# Side-chain replacements in a minibinder against Ribonuclease T

The target was Ribonuclease T from Marinobacter nauticus.

Target sequence: MSDENKQPHPMSQRFRGFLPVVVDVETAGFNPERDALLEIAAVMLTMDEDGWLRRGETHVQQIDPFEGANLEQSALDFTGIDPWNPEREAVPEREGLSEIFSPIRKAVKEHDCKRAVLVGHNATFDHNFVFAAALRADIKRNPFHPFSTFDTATLAGLAYGHTVLAQACKLAGIPFSNKEAHSAAYDAEKTADLFCGIVNRWRELGGFPPPPIEIAEEPQE

Starting binder sequence: GLKALLRAAKRLMPDGRISAAGRRELFEVFREFMVDYGGEDDTEAELREMFEDFLDWYRRNRRSLN

Predicted structure:
């Protein structure tokens, strides 16, 4: 009977019930409590019926500096972001984060997961900016695990011997254009392709699920 | 919030070890943080699992947090 055969989404079985979501941010410095968050991209991941991880839809928001935020000129030069350009169509942190978090919450439920876990290239940097911004914005339904991340720099080091995103992508056979790099969306999508590629290759090689652990019984006397 | 959670952890786990009574107290502070942070959708079992993630994270980071 059809309704009695429903199985949990395979994503819920891979990462302890966490849905990996790839995030990239552009900022006005290195301090998440002081320096502005300027751009955020989130790339959704899903798992097909055969158990392979796939990149899904990308969500992007341009973010107005929070009130009192510091803007390091060297960071603005690096990102090429003019925070005051009206053509950016930037929004306050609360609105921008709400637009990013809403599809994540929906995806968590759709994948039978309990929470999202942030995936990033040097993920602690992105995690800390998202955490600080959500706290400033008084967001009450943050979908991310507050203490856990996956880091594609470390995964790429394991898989390809290189921690730099552009080089890891080239070694993985993922097209990478230096001209298009440094937008949050482009970098997040390449990070997502890298993450999916490494996870899928690990599975293909028989690395997941791990073999059962046998616990030796103490000898009887 | 997070500051209240970290203050409670510092008081109840000053050397990374925690009594059974301290663990129960810290869990209730953790629950309050998670309700404020992520809303009321987490089940008791999910909260307890993430609480273990928090304890591990705190033990590894406590020196830089204090």
């Amino acid at each position: 009977m059809s309704d009695e055969n429903k199985q949990p989404h395979p994503m819920s079985q891979r990462f302890r019930g966490f849905l990996p979501v790839v995030v990239d941010v552009e900022t006005a410095g290195f301090n998440p409590e002081r320096d502005a968050l300027l751009e955020i991209a989130a790339v959704m991941l899903t798992m097909d019926e055969d158990g392979w991880l796939r990149r899904g839809e990308t969500h992007v928001q341009q973010i107005d500096p929070f009130e009192g935020a510091n803007l390091e000129q060297s960071a603005l030069d690096f990102t090429g972001i003019d925070p005051w350009n009206p053509e950016r169509e930037a929004v306050p942190e609360r609105e921008g984060l709400s637009e990013i978090f809403s599809p994540i919450r929906k995806a968590v439920k759709e994948h039978d997961c309990k929470r999202a876990v942030l995936v990033g290239h040097n993920a602690t940097f992105d995690h800390n900016f998202v955490f600080a911004a959500a706290l400033r914005a008084d967001i009450k339904r943050n979908p991310f695990h507050p203490f856990s991340t996956f880091d594609t720099a470390t995964l790429a080091g394991l898989a390809y011997g290189h921690t730099v995103l552009a080089q890891a992508c080239k070694l993985a056979g993922i097209p990478f254009s230096n001209k298009e790099a440094h937008s949050a969306a482009y970098d997040a999508e390449k990070t997502a392709d890298l993450f999916c590629g490494i996870v899928n290759r690990w599975r293909e090689l028989g690395g997941f699920p791990p073999p059962p652990i046998e616990i030796a019984e103490e000898p009887q006397e | 919030g997070l500051k209240a959670l970290l203050r409670a952890a510092k008081r109840l786990m000053p050397d990374g070890r925690i009594s059974a009574a301290g663990r129960r107290e810290l869990f209730e502070v953790f629950r309050e943080f998670m309700v404020d942070y992520g809303g009321e959708d987490d089940t008791e079992a999910e909260l307890r699992e993430m609480f273990e993630d928090f304890l591990d994270w705190y033990r590894r980071n406590r020196r830089s947090l204090n």

All structures and binding effects described here were predicted by computation, and none was measured.

## Y37L

Replacing binder Tyr37 with leucine gave a far poorer predicted binder than the starting design. From helix 2, the tyrosine had rested against target Phe131, Asn142, Phe144 and Pro146, hydrogen bonding to Asn142 and the Phe144 backbone. The variant could not be placed reliably, probably because leucine lacks both the broad ring and the hydroxyl that suited this partly polar site.

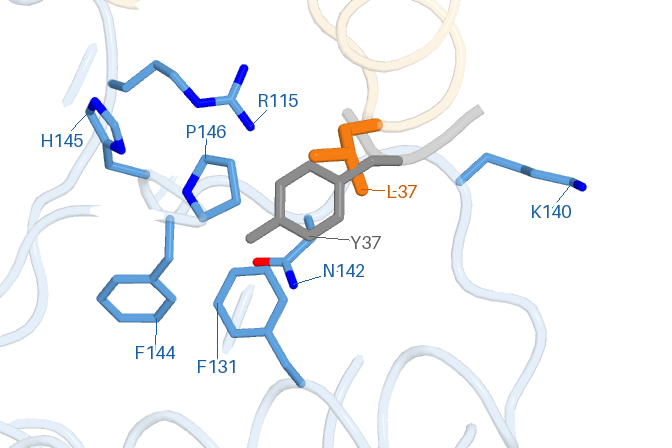
Y37L, with the old side chain in gray, the new one in orange and target residues, including Phe131, Asn142 and Phe144, in blue. The close-ups each come from a single predicted structure, whose polar contacts are dashed; the text follows the consensus of the predictions, so the two can differ.

## G38E, E49D, M50W and D53E

This variant came out far behind in the prediction, with no dependable binding geometry. Binder Gly38 had lain close to target Arg115 and Lys140 to Asn142. On binder helix 3, Glu49 and Asp53 had formed salt bridges with target Lys114 and Arg16, respectively, and Met50 had met target His145. Both acids kept their charge, suggesting crowding or altered reach, although no replacement was isolated.

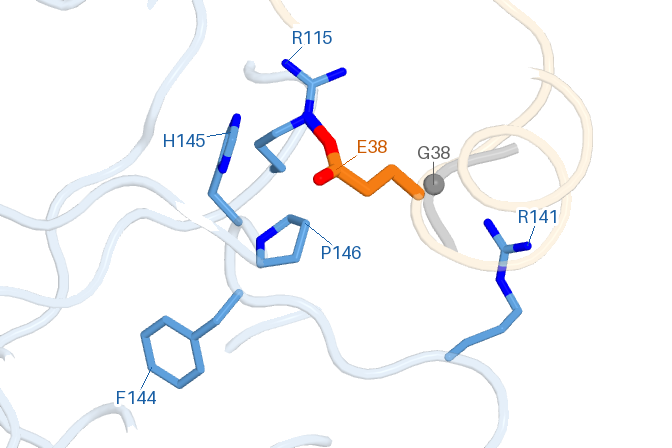
G38E, with the old binder laid onto the new pose, near target Arg115, Arg141 and His145.

## K10R, V35P, E46D and R48E

Together, these replacements were expected to give a weaker binder. Binder positions 10 and 48 stayed off the interface, while Asp46 gained a salt bridge to target Lys114. Binder Asp36 exchanged its salt bridge to target Lys140 for backbone hydrogen bonds nearby, and binder Leu2 and Met34 lost their nonpolar contacts. Proline, which lacks an amide hydrogen, may have distorted helix 2.

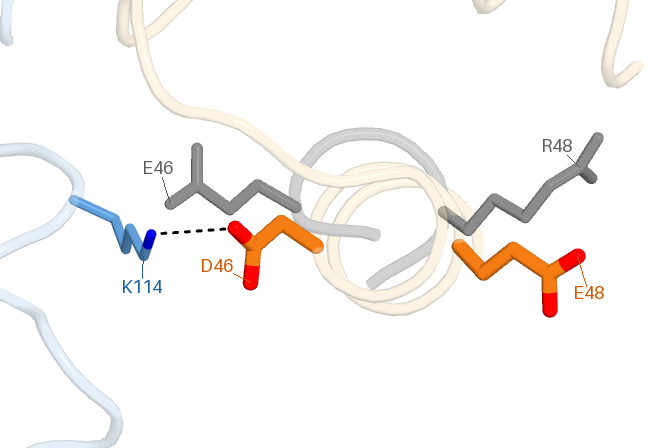
E46D and R48E, shown with target Lys114.

## M50T

M50T left predicted binding about unchanged. The methionine had leaned on target His145, whereas the shorter threonine only grazed that residue and Arg115. Other contacts shifted in both directions, with binder Phe30 reaching target Phe147 and binder Glu46 leaving target Lys114. A long side chain thus seemed dispensable here, but the variant was not kept.

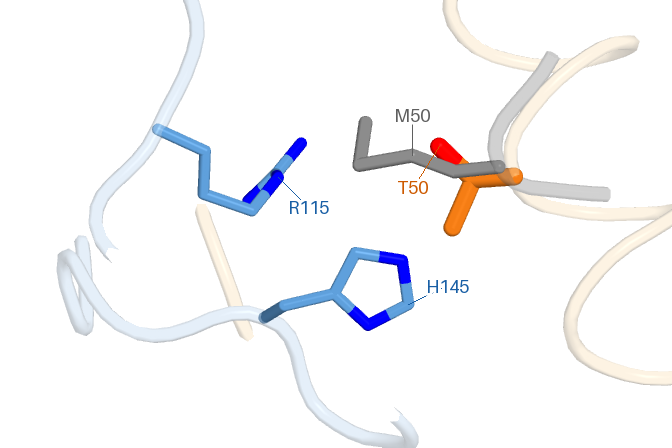
M50T beside target Arg115 and His145.

## Y37Q and W57F

The prediction put this pair far behind the starting design and yielded no trustworthy complex. Glutamine can hydrogen bond but cannot supply the aromatic face that binder Tyr37 had presented to target Phe131 and Pro146. Given Y37L, that loss was a plausible cause, although shrinking binder Trp57, which had lain against target Phe147, may have contributed.

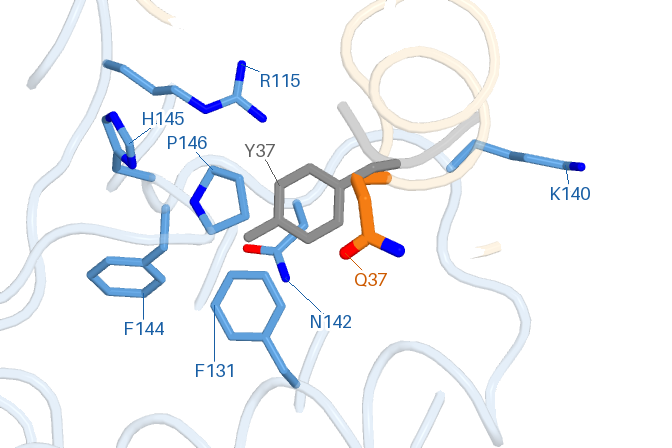
Y37Q among target Phe131, Asn142, Phe144 and Pro146.

## L2Y and R63H

This variant came out ahead in the prediction and became the current lead. On binder helix 1, Leu2 had contacted target Phe131, and Tyr2 extended that contact to Leu135. Binder position 63 made no lasting contact with either side chain. Wider coverage of the target's hydrophobic helical surface was the likelier explanation, though the replacements were not tested separately.

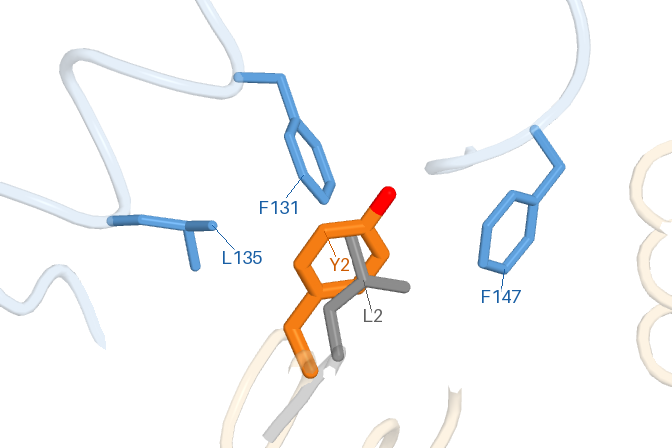
L2Y with target Phe131, Leu135 and Phe147.

## F33I and E46D

A far weaker binder than the current lead was expected from this pair, and its placement was uncertain. Binder Phe33 had nestled among target Phe131, Pro146 and Phe147, while binder Glu46 had lain along target Lys114. Because an earlier variant containing E46D had retained a defined interface, suspicion fell mainly on the smaller, branched isoleucine.

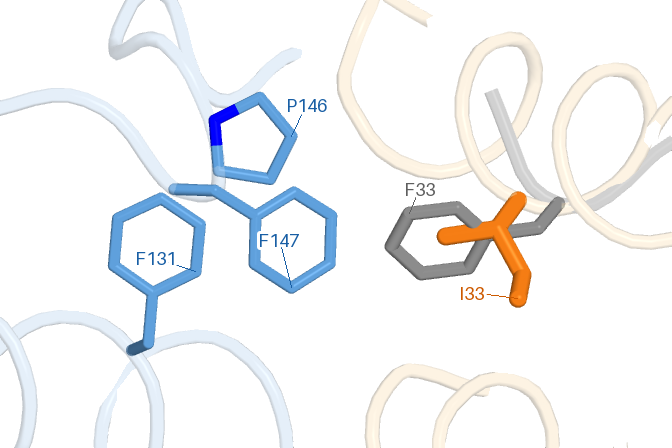
F33I facing target Phe131, Pro146 and Phe147.

## F30L and M50I

These replacements finished about level with the current lead in the prediction and were not adopted. Binder Leu30 preserved the phenylalanine's contact with target Phe147. Binder Ile50 still met target Arg115 and His145 and also reached Phe147, which binder Phe33 no longer touched. Nonpolar contact appeared to have been redistributed without net benefit.

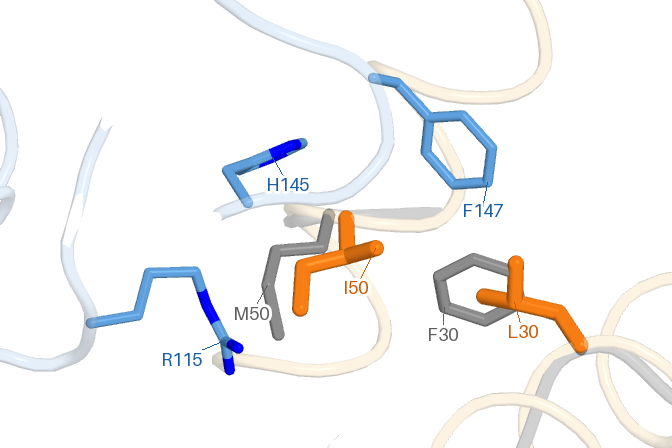
M50I and F30L with target Arg115, His145 and Phe147.

## M34R, D36Q, G38W and D53E

This combination was a far poorer predicted binder, for which no reliable arrangement emerged. It put a charge where binder Met34 had met target Pro146, removed the acid paired with target Lys140, and lengthened the one engaging target Arg16 and His145. Tryptophan may also have been too bulky for binder position 38, next to the target loop, but these effects could not be separated.

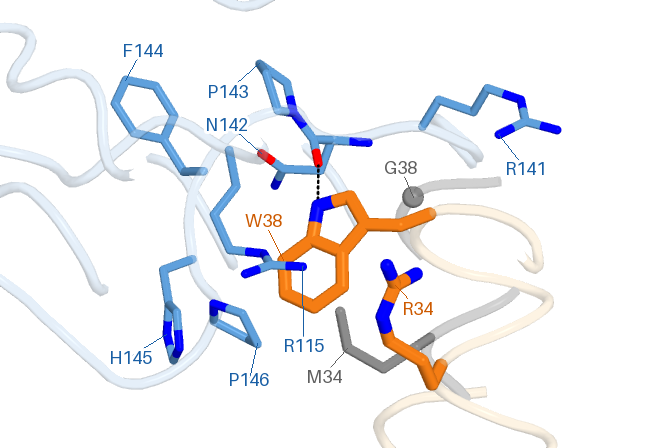
G38W and M34R near target Arg115, Arg141, Asn142 and Pro146.

## G38D and D41Y

The variant fell behind the current lead in the prediction. Binder Asp38 formed a salt bridge with target Arg115, but binder Asp42 lost its own bridge to that arginine. In the binder loop, Tyr41 gave up the aspartate's pairing with target Arg141 and found no stable partner. The new acid may merely have displaced an existing interaction while a useful charge was removed.

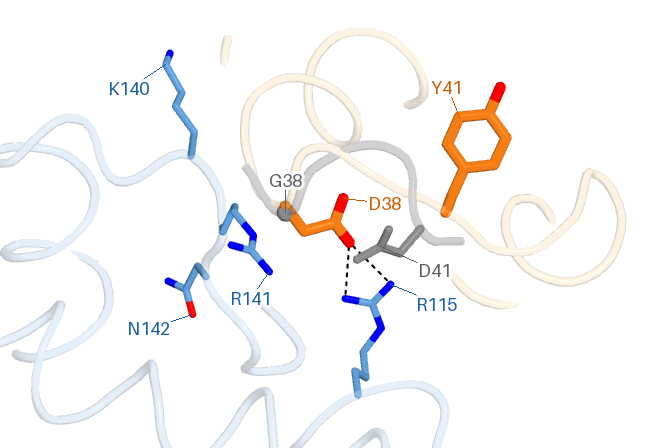
G38D and D41Y with target Arg115, Lys140, Arg141 and Asn142.

## M34W

Predicted binding was essentially the same with M34W, which was not carried forward. Tryptophan retained the methionine's contact with target Pro146 and added Arg115, but binder Phe33 lost its contacts with target Phe131, Pro146 and Phe147. The larger ring apparently gained surface at its neighbor's expense.

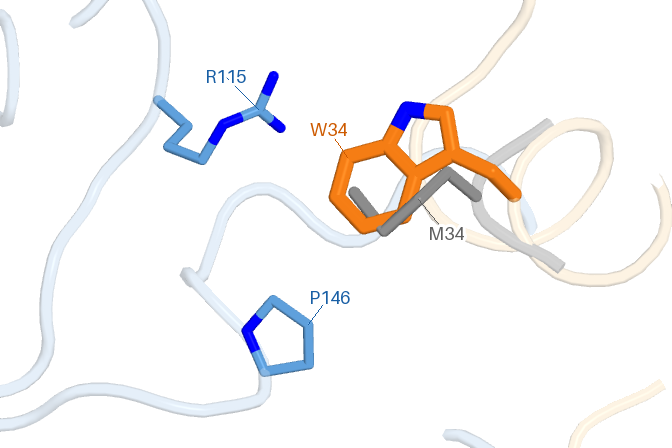
M34W beside target Arg115 and Pro146.

## Y2F, R7A, F30L and M50A

This variant was expected to bind more weakly than the current lead. Binder Phe2 kept target Phe131 but no longer reached Leu135, and binder Ala50 lost the methionine's contacts with target Arg115 and His145. Binder Leu30 still met target Phe147, and binder position 7 remained uninvolved. Reduced coverage may explain the decline, along with loss of the salt bridge from binder Asp36 to target Lys140.

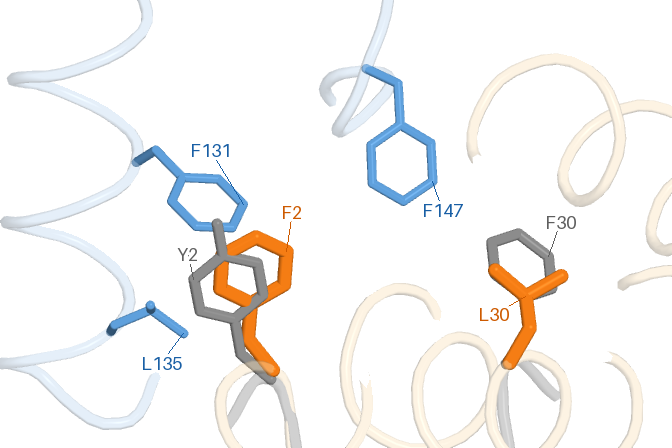
Y2F and F30L with target Phe131, Leu135 and Phe147.

## R7A, V35I, G38A and E40P

These replacements came out slightly ahead in the prediction, and all entered the current lead. Binder Ala38, like the glycine, only brushed target Arg115 and Lys140 to Asn142, and the other new residues made no persistent contact. Target Pro146 switched from binder Met34 to Met50. The contacts did not explain the small gain, although alanine could have steadied helix 2 and proline the following loop.

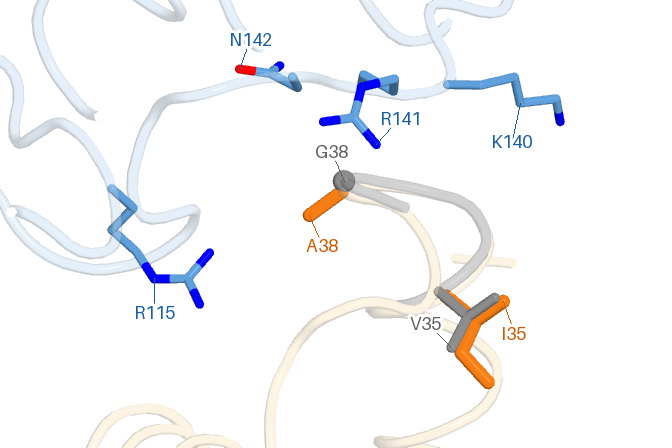
G38A and V35I near target Arg115, Lys140, Arg141 and Asn142.

## F30L

Made alone, F30L gave a better predicted binder and was kept in the current lead. Leucine contacted target Phe147 as phenylalanine had, while that target ring gained binder Met50 as a partner and lost binder Phe33. The smaller side chain may have let these nonpolar groups fit together more comfortably. In earlier variants, accompanying replacements or the different background could have masked this benefit.

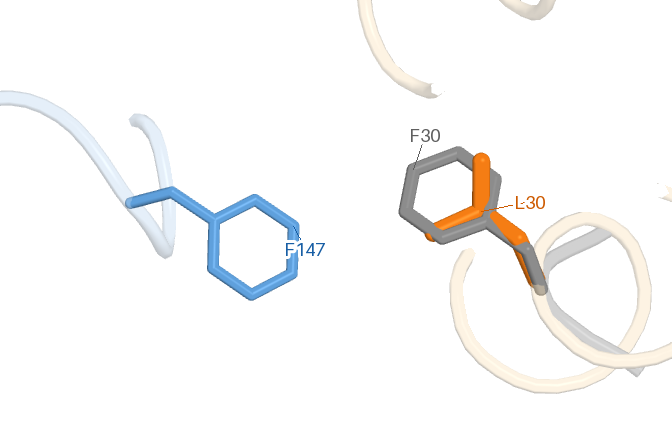
F30L beside target Phe147.

## P40D, T43S, E46D and M50L

This set trailed the current lead slightly in the prediction. Binder loop residues Asp40 and Ser43 had no regular target partner, and Asp46 added a salt bridge to target Lys114. Binder Leu50 kept the methionine's contacts except target Pro146, which binder Met34 took over. The contacts offered no clear cause, though removing proline may have loosened the loop.

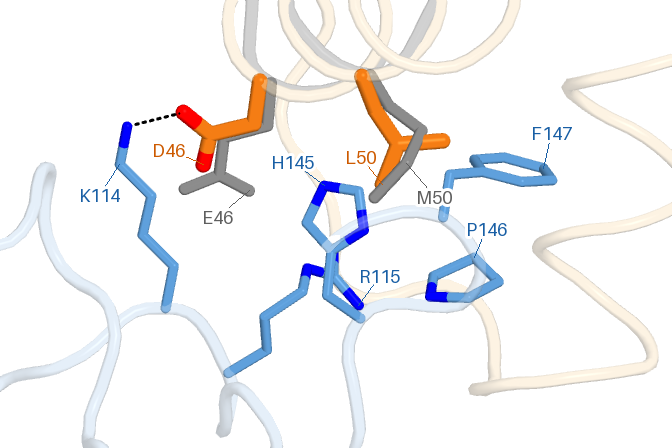
M50L and E46D with target Lys114, Arg115, His145, Pro146 and Phe147.

## I35W

I35W made no appreciable difference to predicted binding, and the current lead stood. Both side chains merely skimmed target Lys140, suggesting that the added bulk on helix 2 lay mostly outside the interface. Binder Asp36 lost its salt bridge to that lysine without evident cost.

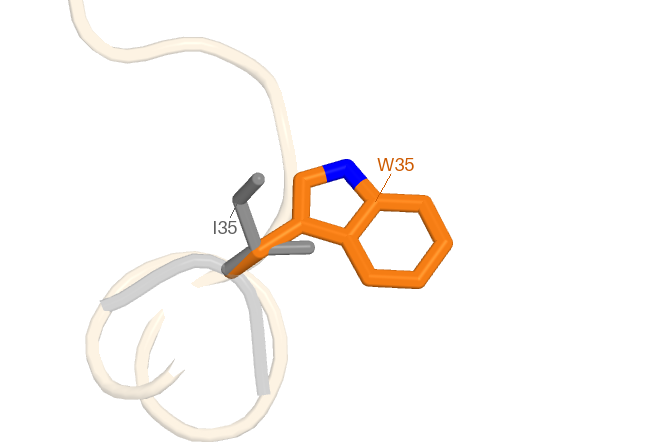
I35W, with no target residue near enough to be drawn.

## F33I and E49A

This pair was expected to be a far weaker binder, and no convincing complex was obtained. Binder Phe33 had sat against target Phe131 and Pro146, and binder Glu49 had formed salt bridges with target Arg16 and Lys114. Either loss could have mattered. Since M34W had displaced the Phe33 contacts without penalty, isoleucine might also have disturbed the binder's own helix.

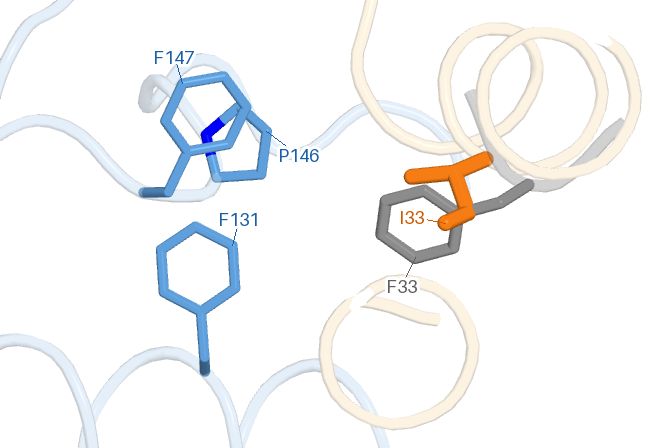
F33I shown with target Phe131, Pro146 and Phe147.

## Y2L, L30W, M34E and P40Q

The variant came out far behind in the prediction and could not be positioned with confidence. It removed the binder tyrosine spanning target Phe131 and Leu135, added bulk beside target Phe147, put an acid near target Pro146 and took proline from the binder loop. Poorer nonpolar fit was plausible, but no single replacement could be blamed.

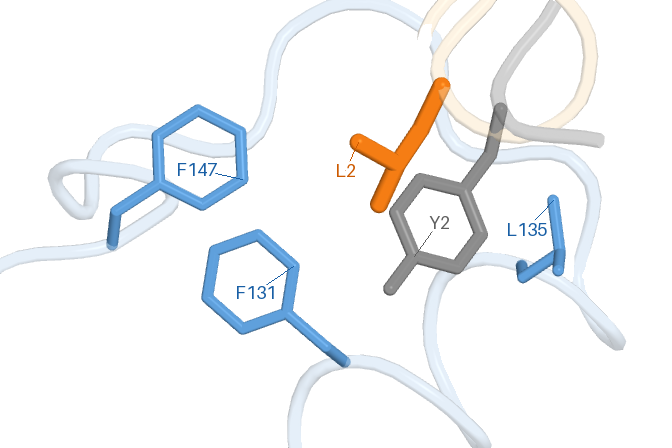
Y2L with target Phe131, Leu135 and Phe147.

## The final design and what the target favored

The best design was the one produced by the single F30L replacement. It carried L2Y, R7A, F30L, V35I, G38A, E40P and R63H and was a far better predicted binder than the start, with a confidently modelled interface.

Final binder sequence: GYKALLAAAKRLMPDGRISAAGRRELFEVLREFMIDYAGPDDTEAELREMFEDFLDWYRRNRHSLN

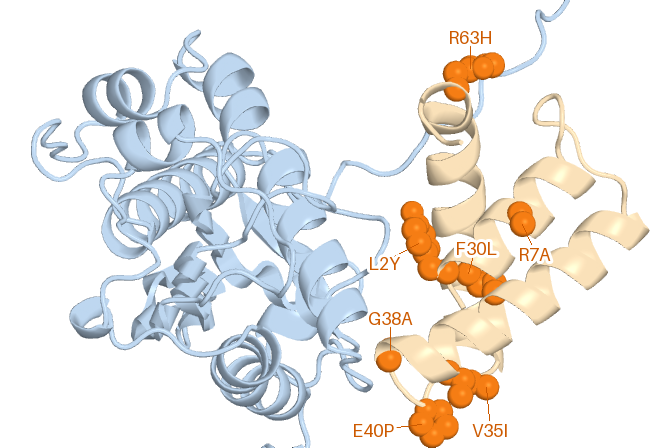
The final complex, with the target in pale blue, the binder in pale orange and side chains differing from the start as orange spheres.

The predictions favored a nonpolar center covering target Phe131, Leu135, Pro146 and Phe147. On the binder, the clearest preferences were Tyr37, which combined ring contacts with hydrogen bonds, and leucine over phenylalanine at position 30. Tyr2 and Phe33 were supported only by combined replacements. Binder Met50, Phe54 and Trp57 completed this surface, with position 50 tolerating threonine.

Around that center, the favored binder presented acids to the target's basic loops: Asp36 to Lys140, Asp41 to Arg141, Asp42 to Arg115, Glu49 to Arg16 and Lys114, and Asp53 to Arg16. Added salt bridges did not ensure better predicted binding, nor did tryptophan at binder position 34 or 35. The predictions argued against replacing binder Tyr37 and, less certainly, against isoleucine at 33, proline at 35, and large or charged side chains at 38.